Recognition of a lactococcin 972 family bacteriocin by a helical minibinder

A surface of strands and loops that mixes aromatic, aliphatic and charged side chains poses a problem of matching: a partner must cover nonpolar groups without stranding polar ones. The target here, a lactococcin 972 family bacteriocin from Bacillaceae, offered such a site to a 67-residue minibinder. All structures, and all gains, losses and neutral effects, were computed rather than measured.

Target sequence: MNKITKSKLFKIPATLALAAGILYVAPVTSHAAEGGWTEGEGSWISENPSQFSIMATKVAKKPQKHTASFNYKVHTTYVAKQVVAHTEWKDAYHYSRARFEGSFGRVEGDSKRVWGTGSTTAKSEYIDPVAVVAKTYWGN

Starting binder: DKFFRRFREMQKILMEIMEQIKEAEKQGGSSSPKKKELEKQLRALMELMPRFIAEFYKEEIASLLAQ

Co-folded model of the target and the binder:
């Protein structure tokens, strides 16, 4: 009866779990959307020609709410500024991001992507706002 | 050139704070914690701007007095 015990060792449920795990990870990133807000210009959304060919999807193409707001720290010789991104996207795993951008692609005070489902808030560092523009981002 | 750029930024921030105070009052009333925080920042900015202007004229005044 030892043959039955050896055939249990060759059951490949772990191999099937590995294959399912690999497939599970790959599909999670198949649908991506992006948008944001730029100080002085307003809100924008990424233009993607394939978005018009995906008309039957049930997934909301953009969040229900994306806002940008400011906080300030008044120092002896200047005022530091922080930009805060807040995104509400029901049932969607998404990010918010807040930062300042200057000449030659310079980035200051970057919050990085703050991930979550439903609601996310991203706060930049306080920076000297002269010669930079506040920007917020959302995506998934 | 640097003075005017920084002064314009302070003016922009002043207007932004004033607008946010109005918005905070609409949403949370006169005793809103957000409104109170913004009023503190507004007062600090109102103390900063005269000193910044005085620093700008400091060199011109010194030049005139050296004549």
């Amino acid at each position: 009866m030892n043959k039955i015990t050896k055939s249990k060792l060759f059951k490949i449920p772990a191999t099937l779990a590995l294959a399912a795990g690999i497939l599970y990870v790959a599909p999670v990133t198949s649908h991506a959307a992006e948008g944001g807000w730029t100080e002085g210009e307003g809100s924008w959304i990424s233009e993607n020609p394939s978005q018009f060919s995906i008309m039957a999807t049930k997934v909301a193409k953009k969040p229900q709410k994306h806002t940008a707001s400011f906080n300030y720290k008044v120092h002896t010789t200047y005022v530091a500024k922080q930009v805060v991104a807040h995104t509400e996207w029901k049932d969607a795993y998404h990010y918010s991001r807040a930062r300042f951008e200057g000449s030659f692609g310079r980035v200051e005070g970057d919050s990085k992507r703050v991930w979550g489902t439903g609601s996310t808030t991203a706060k930049s560092e306080y920076i000297d706002p002269v010669a930079v523009v506040a920007k917020t981002y959302w995506g998934n | 050139d640097k003075f005017f750029r920084r002064f314009r930024e302070m003016q922009k921030i002043l207007m932004e704070i004033m607008e946010q105070i109005k918005e905070a009052e609409k949403q949370g009333g006169s005793s809103s914690p957000k409104k109170k925080e913004l009023e503190k920042q507004l007062r600090a900015l109102m103390e900063l701007m005269p000193r910044f202007i005085a620093e700008f004229y400091k060199e011109e005044i010194a030049s005139l007095l050296a004549q």

The starting binder served as the first working design, the best so far, on which changes were made and against which they were judged.

1. The first design changed E to Y at position 9, E to W at 16, I to Q at 17 and L to D at 48. It was predicted to be far less able to bind, and no reliable complex emerged. In the binder's first helix, E9 had lain against target P129 and V130, I17 against target Y72, and E16 had paired with target K81. In the second, L48 had covered target V74, T77 and Y78. Losing a salt bridge and nonpolar cover together plausibly contributed.

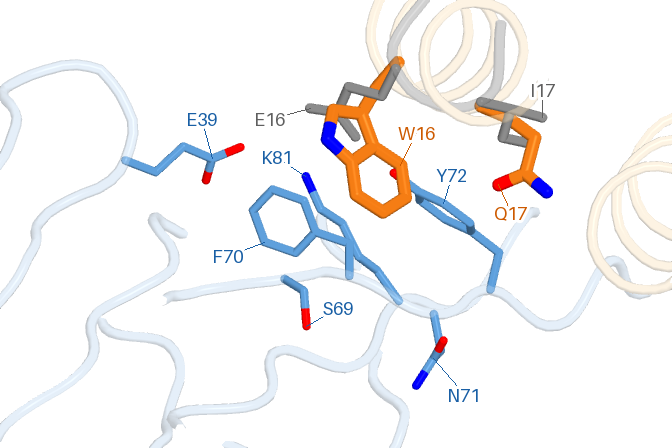
E to W at 16 and I to Q at 17, laid onto the earlier pose near target E39, Y72 and K81, with old side chains gray, new ones orange and target residues blue. Throughout, dashed lines are the polar contacts of just the one model drawn; the text follows the consensus of the predictions, so the two can differ.

2. With R to Q at position 6, I to H at 13, L to F at 48 and R to Y at 51, binding was expected to fall steeply. The pose became uncertain. Binder R6 had formed a salt bridge with target D128, which glutamine cannot, and I13 had rested on target Y72 and V79, where histidine would be more polar. No single change could be blamed.

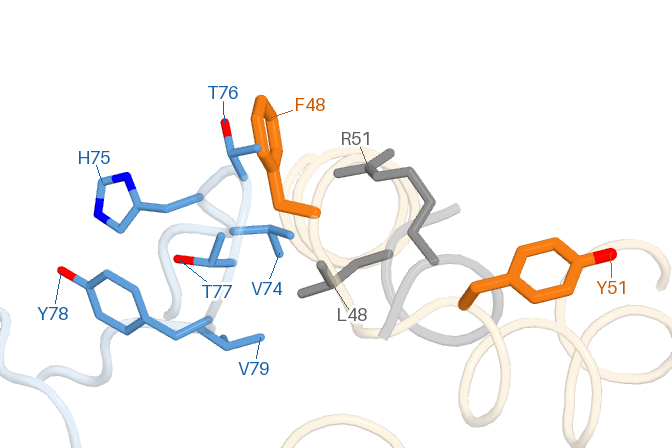
L to F at 48 and R to Y at 51, laid onto the earlier pose beside target V74 through V79.

3. With K to N at position 2, the modelled association improved. Neither residue, in the binder's opening loop, held a lasting target contact. Binder Q41 gained a hydrogen bond to the backbone of target V74, but the link to so distant a change was unclear. This became the working design.

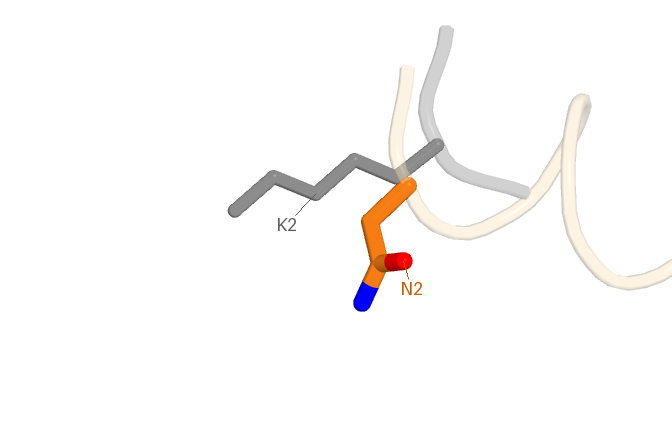
K to N at 2, with no target residue near enough to draw.

4. For R to P at position 5, E to T at 9, Q to M at 11 and Q to N at 41, the computed verdict was an improvement, and all were carried forward. Binder T9 kept the contact with target P129 and V130 without a charge, which may have suited those nonpolar residues. N41 still lay against target Y72 and hydrogen-bonded to its backbone instead of that of V74. P5 only grazed target V130, and M11 made no lasting contact. Credit could not be divided.

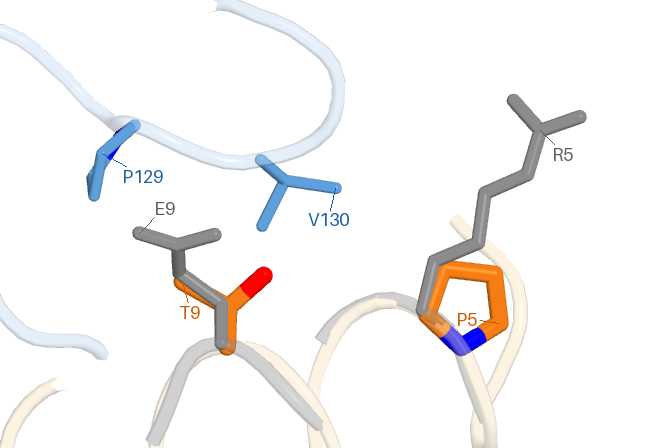
E to T at 9 and R to P at 5 near target P129 and V130, with the old binder laid onto the new pose.

5. The predicted outcome of R to P at position 6, N to P at 41, A to N at 44 and L to V at 48 was a large loss. No dependable pose was found. Proline lacks the backbone NH that a helix needs, so the binder's fold may have suffered. The changes also removed the partner of target D128 and altered binder A44 and L48, both neighbors of target V74.

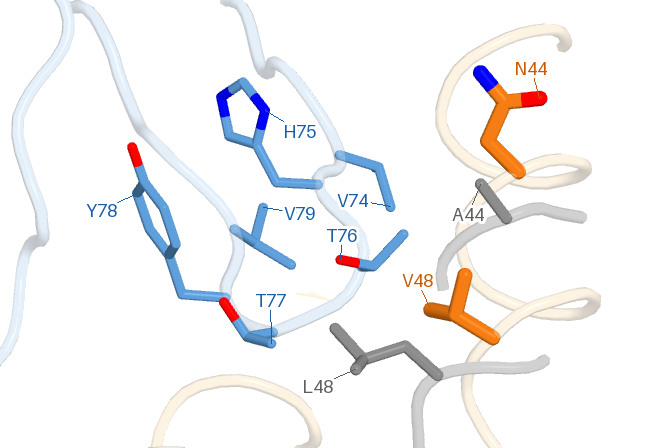
L to V at 48 and A to N at 44, beside target V74 through V79.

6. The change of L to A at position 64 was computed to be inconsequential and was not kept. Near the end of the binder's second helix, neither side chain engaged the target.

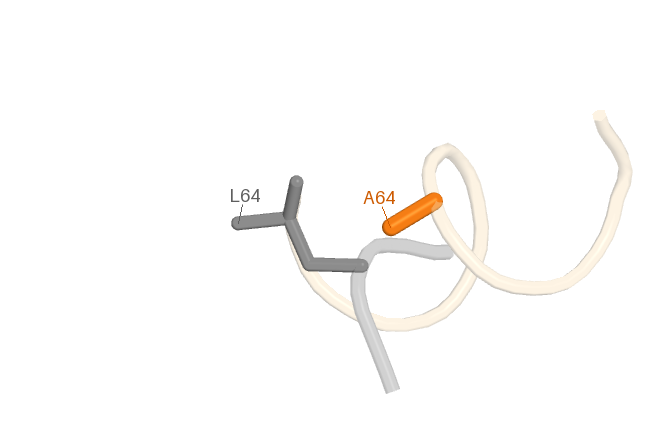
L to A at 64, with the old binder laid onto the new pose and no target residue in range.

7. Changing R to E at position 43 was predicted to leave the binder about as able to bind. The charge reversal probably mattered little because this second-helix position held no target contact either way. The working design stood.

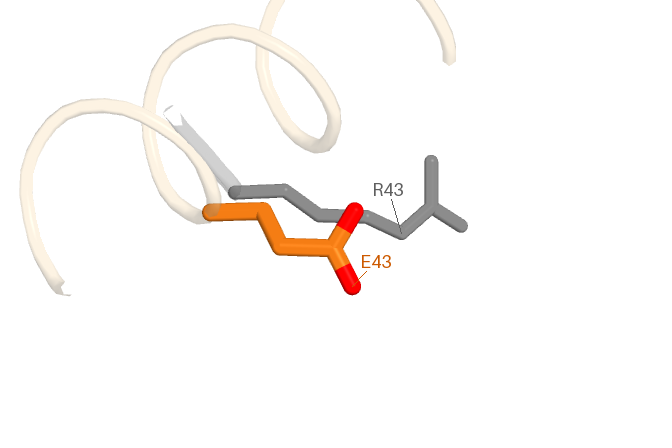
R to E at 43, with no target residue close enough to show.

8. Once K to R at position 34, R to E at 43, P to I at 50 and I to V at 53 were combined, binding was expected to increase. Binder R34, like the lysine, hydrogen-bonded to target N71 and the backbone of F70; the other changed residues stayed clear of the target. Removing proline may have regularized the second helix, where L45 now met target V79 and N41 drew away from target Y72, though no design tested this alone. All four changes entered the working design.

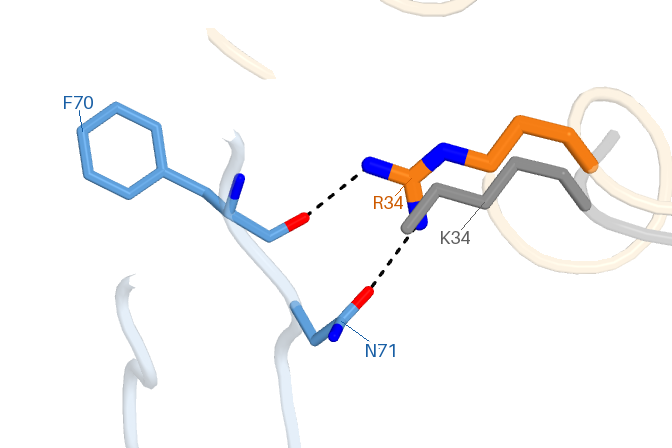
K to R at 34, beside target F70 and N71.

9. With E to Q at position 60, the modelled association held. Neither the acid nor the amide, late in the binder's second helix, engaged the target, and the change was set aside.

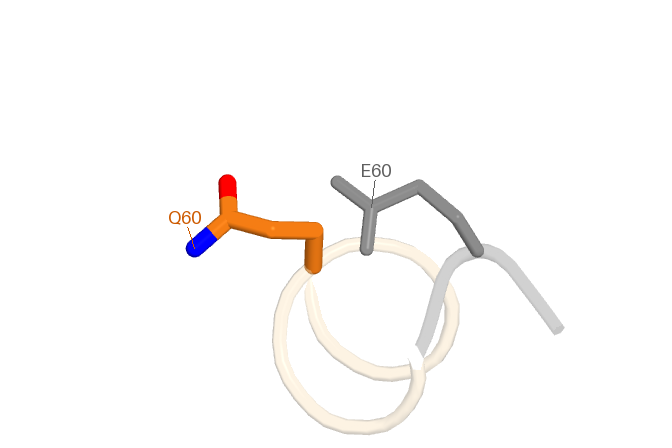
E to Q at 60, with the old binder laid onto the new pose and no target residue nearby.

10. For R to T at position 6, L to Y at 38, N to I at 41 and L to E at 48, the predicted verdict was much worse. The binder shifted, losing the salt bridges from its R6 to target D128 and its K12 to target E39. Binder Y38 only brushed target F70, whereas leucine had rested on Y72, and position 41 remained marginal. E48 hydrogen-bonded to the backbone of target T77 but gave up contact with Y78.

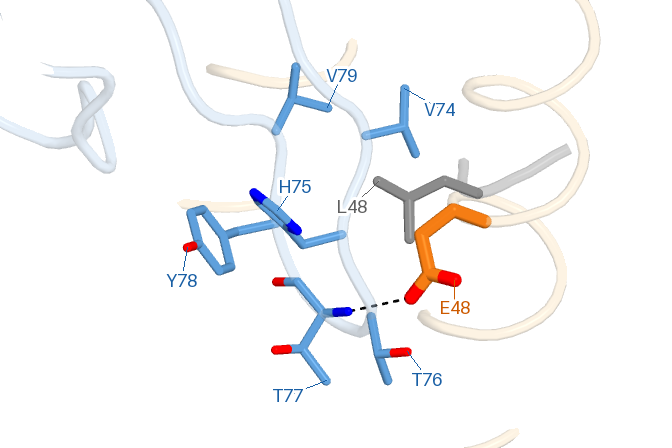
L to E at 48, beside target V74 through V79.

11. The computed outcome of E to Q at position 16 was a wash. Binder E16 had bridged to target K81, hydrogen-bonded to Y72 and touched F70, but sat near the like charge of target E39. Glutamine hydrogen-bonded to both E39 and K81, while binder I13 lost target V79. Relief from repulsion may have offset the lost contacts. The working design kept E16.

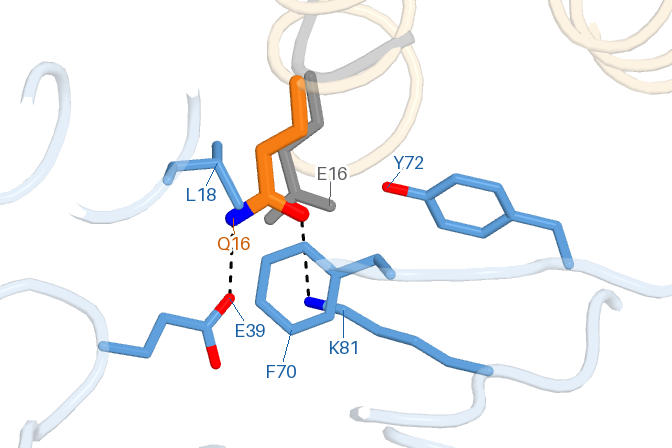
E to Q at 16, among target E39, F70, Y72 and K81.

12. The combination of P to Y at position 5, T to L at 9, M to T at 10 and I to L at 17 was predicted to be strongly detrimental. Binder Y5 reached target V130 and the backbone of A131, and L9 kept threonine's contacts. However, T10 lost a faint contact, L17 scarcely reached target Y72, and binder Q20 exchanged its hydrogen bond to Y72 for one to the F70 backbone, which binder R34 released. A looser hold on Y72 may have outweighed the additions.

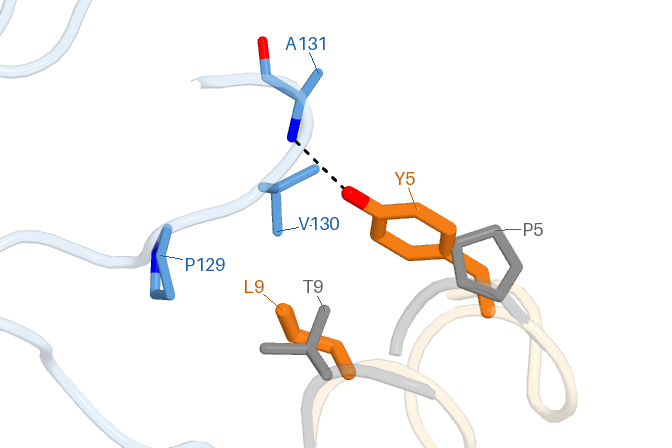
T to L at 9 and P to Y at 5 near target P129, V130 and A131, with the old binder laid onto the new pose.

13. Changing M to H at position 10, K to Y at 12, E to N at 16 and R to M at 34 was predicted to leave the binder far less able to bind. No trustworthy complex resulted. The new residues could not reproduce the salt bridges to target E39 and K81, or arginine's hydrogen bonds to target F70 and N71, a likely part of the cost.

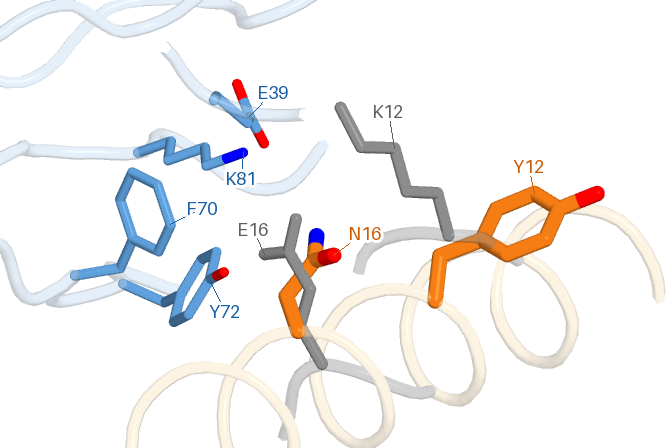
E to N at 16 and K to Y at 12, near target E39, F70, Y72 and K81.

14. With E to D at position 16, I to A at 17, R to A at 34 and E to Q at 37, binding was expected to drop sharply. The pose moved. The shorter binder D16 stayed near the repelling target E39 but no longer reached K81 or Y72. The other new residues made no lasting contact, and binder L38 left target Y72. Charge without reach appeared insufficient.

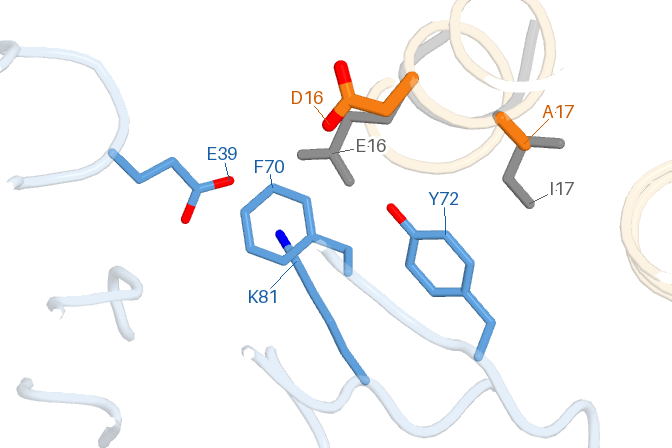
E to D at 16 and I to A at 17, near target E39, F70, Y72 and K81.

15. With I to Y at position 13, E to Q at 16, R to S at 34 and L to W at 38, the modelled association deteriorated greatly. Binder Y13 added target V74 to its contacts, and Q16 turned to target F70 and Y72. S34 and W38 lost touch with the target, however, and binder I17 and Q20 released Y72. Since Q16 alone had been neutral, the other changes or their combination were probably responsible.

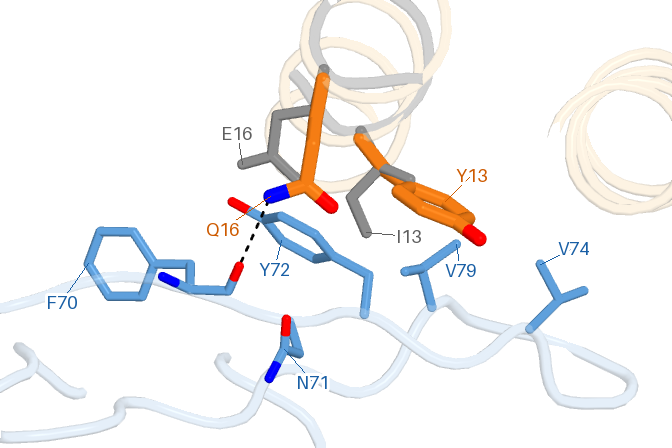
E to Q at 16 and I to Y at 13 near target F70, Y72, V74 and V79, with the old binder laid onto the new pose.

16. For R to M at position 51, the computed verdict was steady. Binder R51, in the second helix, had hydrogen-bonded to the backbone of target T76, whereas methionine made no lasting contact. That bond seemed to contribute little, and the working design stood.

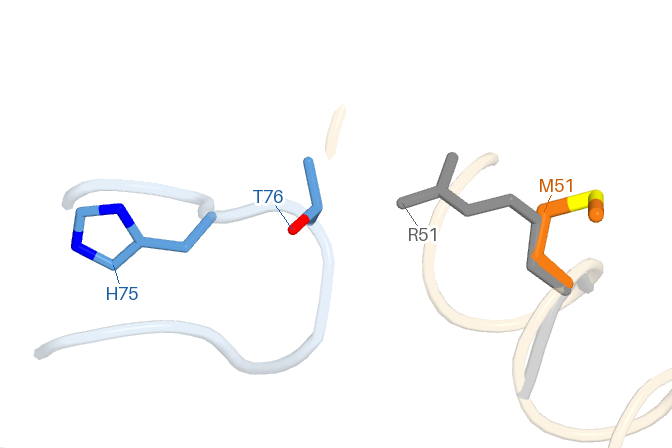
R to M at 51, near target H75 and T76.

17. The predicted outcome of R to K at position 51 was no real change. Lysine preserved the charge but also lost the bond to target T76, again suggesting that it was dispensable. The binder retained R51.

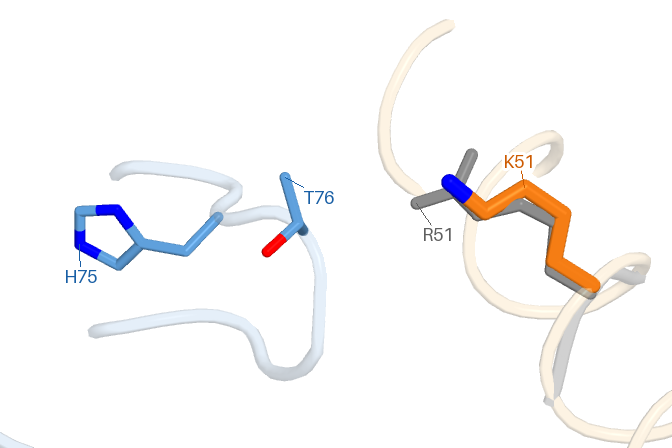
R to K at 51, near target H75 and T76.

18. The change of L to Q at position 48 was computed to be detrimental. Binder Q48 still lay against target T77 and Y78 and gained hydrogen bonds to the backbones of H75 and Y78, but it left V74, which binder N41 now touched. The new bonds apparently did not repay the cost of taking an amide out of water and losing leucine's nonpolar fit.

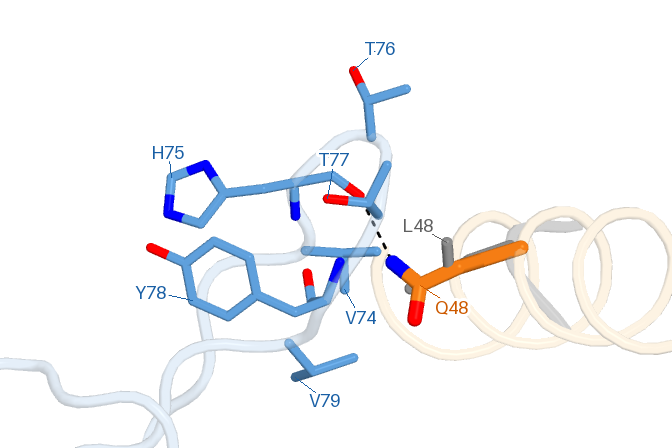
L to Q at 48, beside target V74 through V79.

Design 8, carrying the changes from designs 3 and 4, was the best overall. It was predicted to bind far better than the starting binder, with a confidently modelled interface.

Final binder: DNFFPRFRTMMKILMEIMEQIKEAEKQGGSSSPRKKELEKNLEALMELMIRFVAEFYKEEIASLLAQ

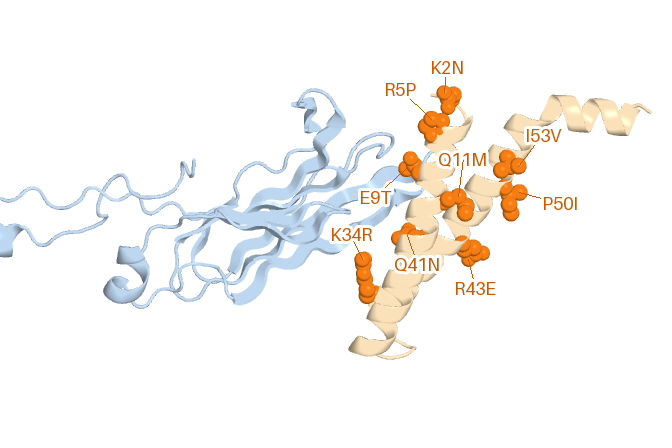
The final complex, with the target pale blue, the binder pale orange and side chains that differ from the start as orange spheres.

The predictions favored aliphatic cover across the center of this site: binder I13, I17 and L38 around target Y72, with A44, L45 and L48 over target V74, V79 and the loop between them. Leucine at 48 had the most direct support, since glutamine alone weakened predicted binding. Around this center, the favored binder placed R6 against target D128, K12 against E39, a small uncharged T9 against P129 and V130, Q20 at Y72, and a long hydrogen-bond donor at 34 beside F70 and N71. Position 16 accepted glutamate or glutamine, both long enough to reach target K81, while binder positions 43, 51, 60 and 64 tolerated the changes tried.

The predictions disfavored polar residues at binder position 48 and, on the weaker evidence of combined changes, aromatic replacements in the center, prolines at 6 and 41, shorter side chains at 16 and 34, and the loss of salt bridges or of contact with target Y72.